Scientist: What is the target, and where does the binder sit?

Colleague: It is a bacterial protein annotated as thymidylate synthase, possibly just one domain of it. The binder, a nanobody, is modelled against an exposed strand edge and the neighbouring helices. All structures and binding effects here are computed rather than measured, and could be mistaken.

Scientist: The target sequence is: MRATADPQVMIRNVGQESVILDLKTERYLGLNEVGTRMWTAIVGAPSIQSAYDALVAEYEVDPKRLREDMEDLLRRLVEERLIALDPVSERVGNQSA

The starting nanobody is: QVQLQESGGGLVQPGGSLRLSCAASGLTSSIFAMGWFRQAPGKEREFVAMILWRTGITDYADSVKGRFTISRDNGKNTVYLQMDSLKPEDTAVYYCAASDSPWLWRGGADNFDSWGQGTQVTVSS

Predicted starting complex, target first:
């Protein structure tokens, strides 16, 4: 799975933290330092798994806690339509549906 | 791992003021936000106010905007709620809350993970 940021999302850094503005709804999302790195990894990596692997390699924190926080953020970002998820690759054979 | 201790509740007349305090202890270095919620008998818990810890950015429920003020003292790991122009509708148990989530919607309470035991505020004549 690969994440793409909605084109109507703006991000603003405040020190090592950030605020994301959704121009469609005019709602704000606050991100602390770790959350800002999660956002950058999620939207910049070739897959969600590679984003997770990069964050685990960079932080000296409990990998379980990091994964839970990242999954919660990802789920919410999809729910609020700030990102879209696409398959990285899929080989199409016979249509089954 | 964050413990929260509220104080300052009590009985006041309509139009009066109270100041609530909430001291945080334990793993306080991870706190991203602190805030206040309230619950009246027979009602759902509702958001009152919050403050982002490092930036000082605040948000309030519409029902208290202009009357309540949230503030912080980083040196004491303490958040305050100054409540002015109190109305009988403000009667509730007030809960302090803290979040260490990497993210938080402004105005929302989705990721508050630590809670105090609550302090009663009663506004009656």
């Amino acid at each position: 799975m690969r994440a793409t940021a909605d084109p109507q999302v703006m991000i603003r850094n405040v020190g090592q933290e950030s605020v994301i503005l959704d121009l469609k709804t005019e709602r704000y999302l606050g991100l602390n330092e770790v959350g800002t790195r999660m956002w950058t990894a999620i939207v910049g990596a070739p897959s969600i798994q590679s984003a997770y692997d990069a964050l685990v390699a960079e932080y000296e924190v409990d990998p379980k806690r990091l994964r839970e926080d990242m999954e919660d953020l990802l789920r919410r970002l999809v729910e609020e339509r700030l990102i879209a998820l696409d398959p990285v690759s899929e080989r199409v054979g016979n249509q089954s549906a | 791992q964050v413990q929260l201790q509220e104080s300052g509740g009590g009985l006041v007349q309509p139009g009066g003021s109270l100041r609530l305090s909430c001291a945080a202890s334990g793993l306080t270095s991870s706190i991203f936000a602190m805030g206040w919620f309230r619950q009246a008998p027979g009602k759902e818990r509702e958001f009152v106010a919050m403050i982002l810890w490092r930036t000082g950015i605040t948000d309030y429920a519409d029902s208290v905007k202009g009357r309540f003020t949230i503030s912080r003292d980083n040196g004491k790991n303490t958040v305050y709620l100054q409540m002015d122009s109190l109305k009988p509708e403000d009667t509730a148990v007030y809960y302090c809350a803290a979040s260490d989530s990497p993210w938080l919607w402004r105005g929302g309470a989705d990721n508050f993970d630590s809670w105090g035991q609550g302090t009663q505020v009663t506004v009656s004549s």

Numbering runs sequentially along each chain, without an antibody scheme. What does Pro102Gly, in CDR3, do relative to this starting lead?

Colleague: It likely impairs binding. The binder's Pro102 rests against target Val34 and makes a backbone hydrogen bond with Asn32. With glycine, no reliable binding arrangement emerges, perhaps because the loop loses both rigidity and a side chain to cover Val34.

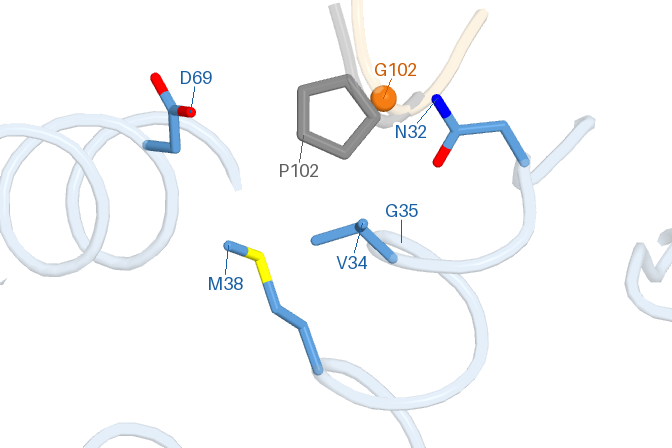
Pro102Gly near target Asn32, Val34 and Asp69, with the old side chain gray, the new one orange and target residues blue. Each close-up shows one of several predicted models, with close polar atoms joined by dashes; the text goes by what most predictions agree on, which may be fewer bonds.

Scientist: Briefly: Phe32Leu in CDR1, with Pro102Leu and Trp105Lys in CDR3?

Colleague: Predicted binding falls sharply. Phe32 lies against target Glu17, Gly30, Leu31 and Asn32, while Trp105 covers Arg27, Leu29, Glu80 and Leu82. Both aromatic rings go along with the proline, and the mutant cannot be placed reliably, so their shares of the loss are unclear.

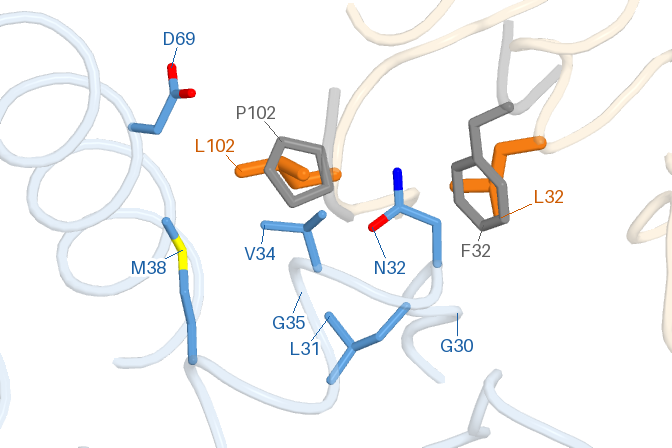
Pro102Leu and Phe32Leu near target Gly30, Leu31, Asn32 and Val34.

Scientist: Does Arg54Asp in CDR2, with Pro102Leu, help, or is it a liability?

Colleague: It's a predicted liability. Arg54 only grazes target Glu17, but aspartate would bring like charges together there. The docking becomes uncertain, and losing the proline could equally be responsible.

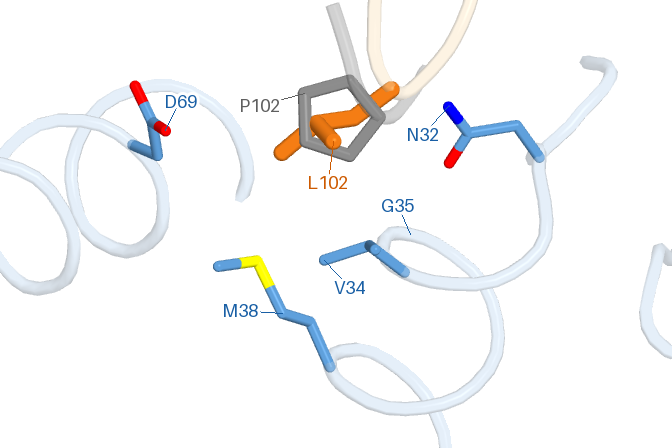
Pro102Leu near target Asn32, Val34 and Asp69.

Scientist: What is expected of Arg54Leu with Leu104Phe, in CDR3?

Colleague: Much weaker binding is likely. Leu104 pairs its backbone with target Gly30. A bulky ring might disturb that pairing, but Arg54 loses its charge too, and there is no dependable model of the complex to separate them.

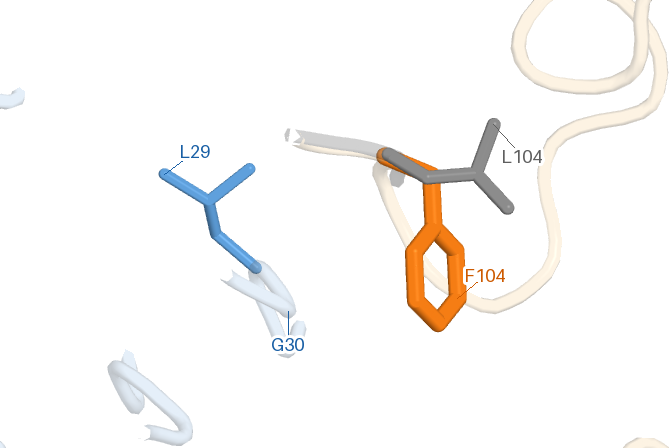
Leu104Phe beside target Leu29 and Gly30.

Scientist: And Trp105Lys alone?

Colleague: It impairs predicted binding and leaves the placement unresolved. Lysine could in principle pair with target Glu80, but it presumably covers Leu29 and Leu82 less well than a ring, and it puts positive charge near Arg27.

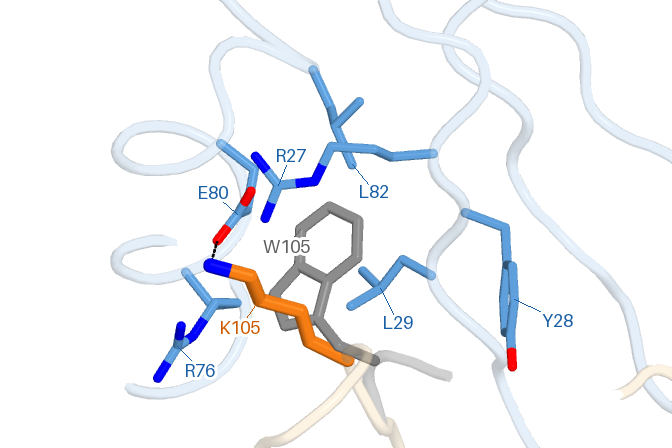
Trp105Lys among target Arg27, Leu29, Glu80 and Leu82.

Scientist: Does Arg54Pro improve binding or hurt it?

Colleague: It is expected to hurt, and no clear binding mode remains. Arginine's faint contact with target Glu17 hardly explains that. Its charge may suit this acidic neighbourhood, or proline may distort CDR2.

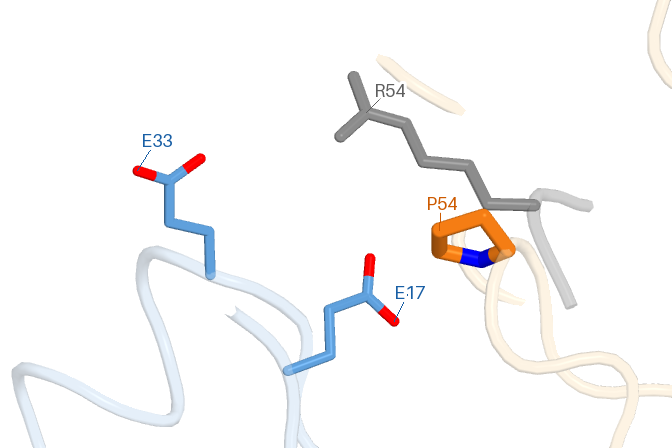
Arg54Pro near target Glu17 and Glu33.

Scientist: How do Phe32Tyr, Ser101Asp and Pro102Glu compare with the current lead?

Colleague: Binding is likely far worse. Ser101, in CDR3, only brushes target Asn32. The mutant adds two acids near target Glu33 and Asp69, and a hydroxyl to the well-surrounded Phe32 ring. Repulsion or crowding is plausible, though the complex is too uncertain to tell.

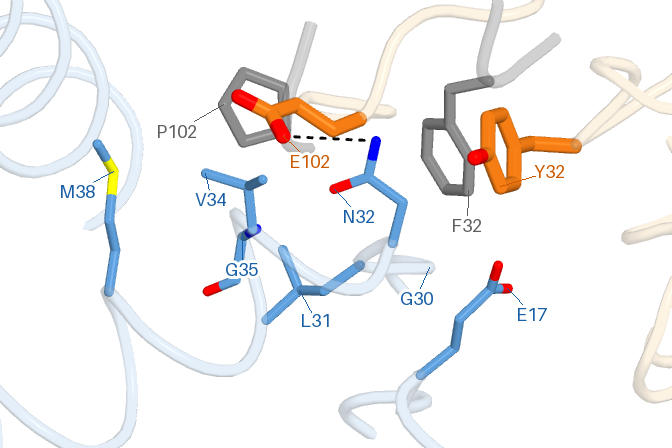
Pro102Glu and Phe32Tyr near target Glu17, Gly30, Asn32 and Val34.

Scientist: Briefly: Leu104Val and binding?

Colleague: It improves predicted binding and becomes the current lead. The backbone hydrogen bond with target Gly30 persists, so the contacts don't explain the gain. Valine's branched side chain favors an extended backbone, which may steady the pairing with the target's strand.

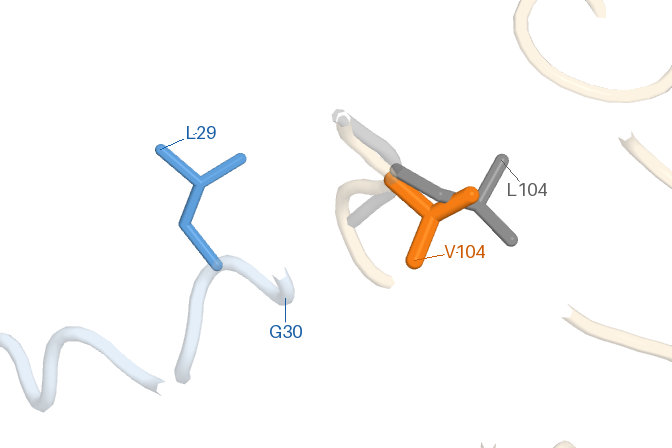
Leu104Val beside target Leu29 and Gly30.

Scientist: Is Phe32Ser, with Thr55Val and Ile57Arg in CDR2, a help or a liability?

Colleague: A large predicted liability. Thr55 touches target Val14 and Glu17, and Ile57 touches Val19. Serine removes the Phe32 ring, while arginine brings charge to a nonpolar contact. Either could explain why the mutant finds no convincing fit.

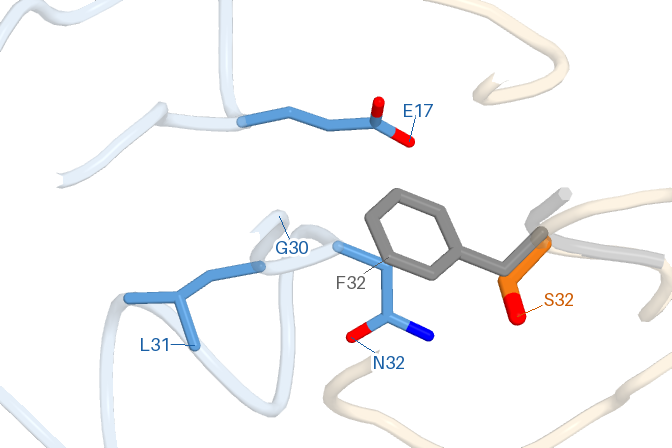
Phe32Ser near target Glu17, Gly30, Leu31 and Asn32.

Scientist: What is the outlook for Thr58Trp with Asp59Gln, further along CDR2?

Colleague: Binding is likely impaired. Gln59 touches target Tyr28 as the aspartate does, but Trp58 loses threonine's backbone hydrogen bond to Tyr28 and makes no lasting contact in return. That loss may be the cost.

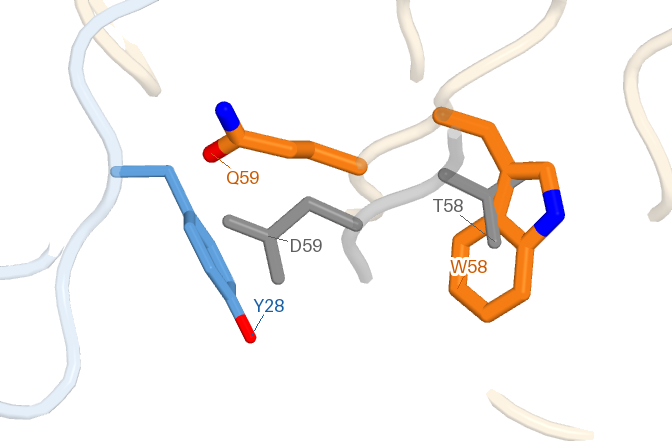
Thr58Trp and Asp59Gln beside target Tyr28.

Scientist: And Arg106Phe, in CDR3?

Colleague: Predicted binding improves greatly, making this the current lead. Arg106 hydrogen-bonds through its backbone to target Arg27, but also holds two positive charges close together. Phenylalanine removes that pairing of like charges, lies against Tyr28 and bonds with its backbone, which probably explains the gain. The binder's Ile57 also reaches target Val14, while Asp59 leaves Tyr28.

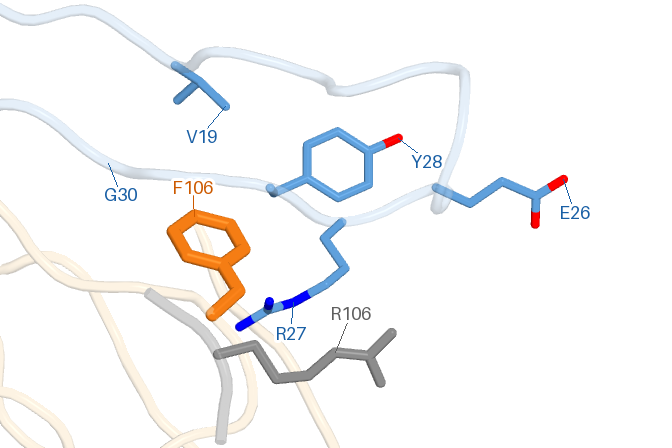
Arg106Phe near target Val19, Arg27 and Tyr28.

Scientist: Does Phe106Thr help or hurt?

Colleague: It is predicted to hurt. Threonine keeps the contact and backbone pairing with target Tyr28 and adds hydrogen bonds to Tyr28 and Arg27, though the binder's Ile57 loses Val14. The extra bonds apparently cannot replace a broad nonpolar ring.

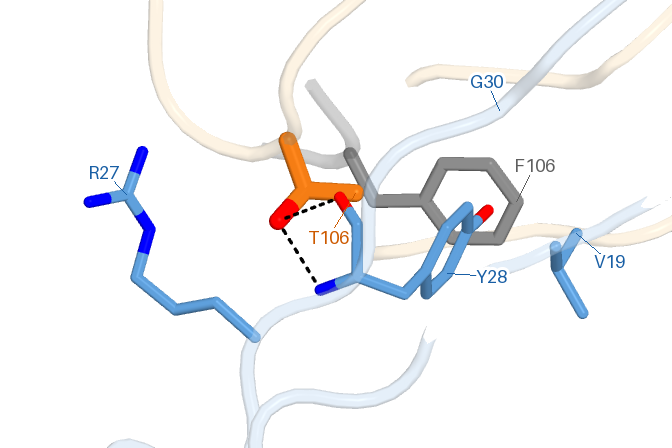
Phe106Thr near target Val19, Arg27 and Tyr28.

Scientist: How does Trp105Phe compare with the current lead?

Colleague: It is likely comparable, so the lead stays. Phenylalanine keeps target Leu29, Glu80 and Leu82, trading Arg27 and Tyr28 for Arg76, and Ile57 again slips off Val14. A smaller ring seems sufficient here, whereas lysine does not.

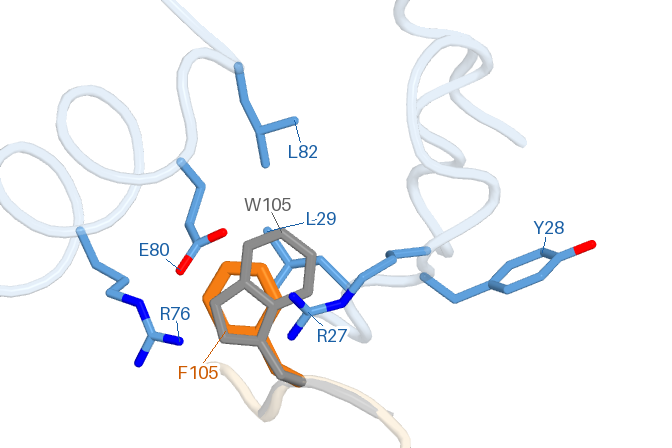
Trp105Phe among target Arg27, Leu29, Arg76, Glu80 and Leu82.

Scientist: Briefly: Pro102His with Asn111Asp, both in CDR3?

Colleague: They improve predicted binding, and both enter the current lead. Histidine keeps the backbone bond with target Asn32, adds hydrogen bonds to Asn32 and Asp69, and nestles against Val34. Asn111 has no stable contact, whereas Asp111 forms a salt bridge with target Arg76, replacing one from the binder's Asp110. Histidine adds more new contacts, but neither substitution is isolated.

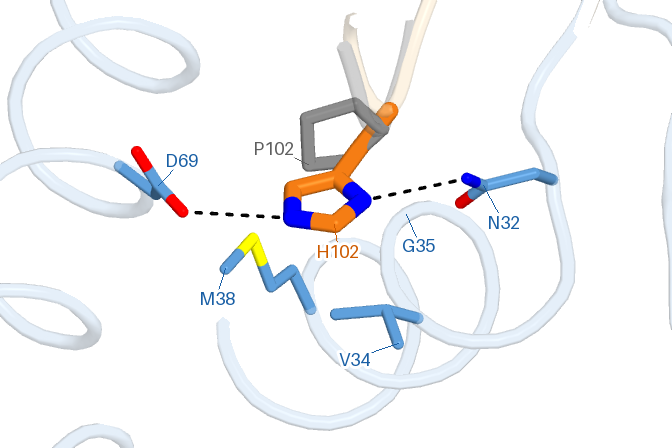
Pro102His near target Asn32, Val34 and Asp69.

Scientist: Is Thr55Trp, with Trp103Ile in CDR3, an improvement or a liability?

Colleague: A predicted liability. Trp55 keeps target Val14 and Glu17, reaches Gly15 and hydrogen-bonds to the Val14 backbone. Ile103 keeps Leu29 and Leu73 but trades Asp72 for Leu31, and the binder's Trp105 loses Arg76. These contacts don't clearly account for the decline.

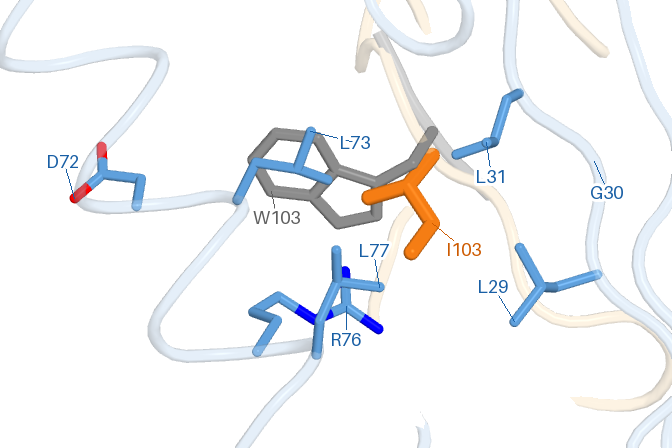
Trp103Ile among target Leu29, Leu31, Asp72 and Leu73.

Scientist: What is expected of Ser101Leu, Phe106Leu and Asp111Leu together?

Colleague: Binding is likely impaired. Leu101 gains a backbone hydrogen bond to target Asn32, and Leu106 keeps both interactions with Tyr28. Leu111 cannot form the salt bridge with Arg76, though Asp110 resumes it, and Trp105 loses touch with Arg76. Giving up the ring at 106 or the charge at 111 may be the cost.

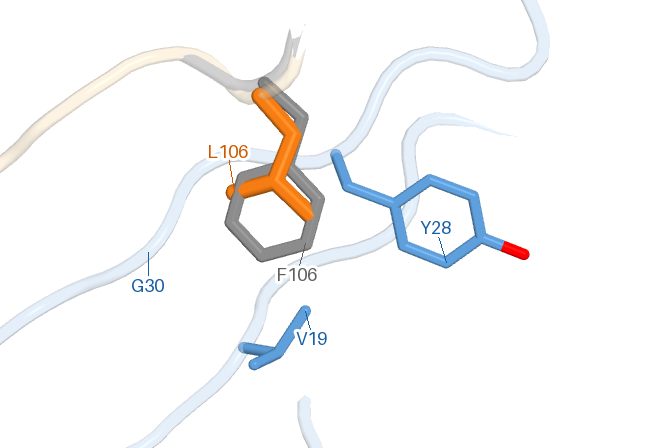
Phe106Leu near target Val19, Tyr28 and Gly30.

Scientist: And Phe32Gly with Ser101Pro?

Colleague: They severely impair predicted binding, leaving no trustworthy complex. Glycine strips away the ring lying against target Glu17 and Gly30 to Asn32, while proline may bend CDR3 just before His102. Either could be responsible.

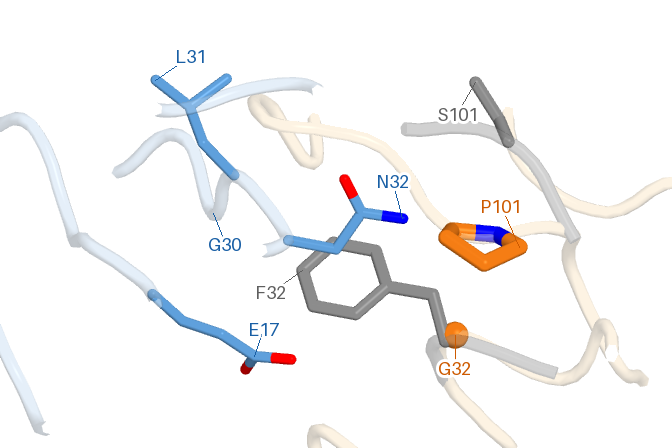
Phe32Gly and Ser101Pro, laid onto the earlier design's pose, near target Glu17, Gly30, Leu31 and Asn32.

Scientist: Do Trp103Leu, Trp105Phe and Phe112Tyr, all in CDR3, help or hurt?

Colleague: They are predicted to help, giving a new lead. Leu103 keeps target Leu29 and Leu73, leaves Asp72 and adds Leu31, Arg76 and Leu77. Phe105 keeps Arg27, Leu29, Arg76 and Glu80 but loses Tyr28 and Leu82, and Phe106 gains Leu29. Position 112 makes no lasting contact either way. Leucine's fit among the target's leucines is a plausible cause, since Trp105Phe alone looks neutral in the earlier lead, but that is an inference.

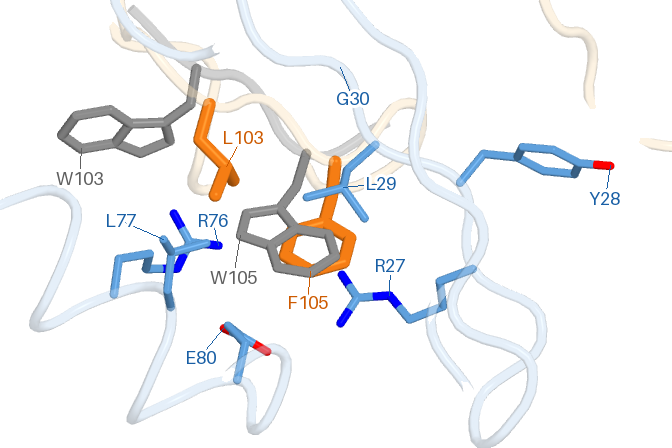
Trp103Leu and Trp105Phe near target Leu29, Arg76, Leu77 and Glu80.

Scientist: Which design comes out best overall?

Colleague: That one, with a confidently modelled interface and predicted binding far better than at the start. It carries Pro102His, Trp103Leu, Leu104Val, Trp105Phe, Arg106Phe, Asn111Asp and Phe112Tyr.

Its sequence is: QVQLQESGGGLVQPGGSLRLSCAASGLTSSIFAMGWFRQAPGKEREFVAMILWRTGITDYADSVKGRFTISRDNGKNTVYLQMDSLKPEDTAVYYCAASDSHLVFFGGADDYDSWGQGTQVTVSS

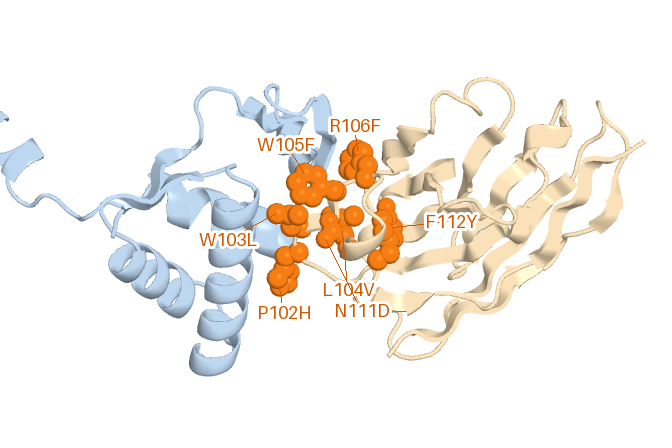
The whole final complex, with the target pale blue, the binder pale orange and side chains that differ from the start as orange spheres.

Scientist: So what does this target want from a binder?

Colleague: The predictions favor a CDR3 that pairs its backbone with target Asn32, Gly30 and Tyr28, through binder positions 102, 104 and 106. They prefer valine at 104 and phenylalanine at 106, with an aromatic ring at 105 over Leu29. The best combination also has histidine at 102 reaching Asp69, leucine at 103 in the nonpolar patch between strand and helix, and aspartate at 111 facing Arg76.

Outside CDR3, they favor keeping Phe32, although it is never changed alone, and Arg54, which forms a salt bridge with target Glu33 in the final model. Thr55 and Ile57 cover Val14. They disfavor positive charge at 105 or 106 near Arg27, glycine at 102, proline at 54, and trading the ring at 106 for a small polar side chain, even one that adds hydrogen bonds.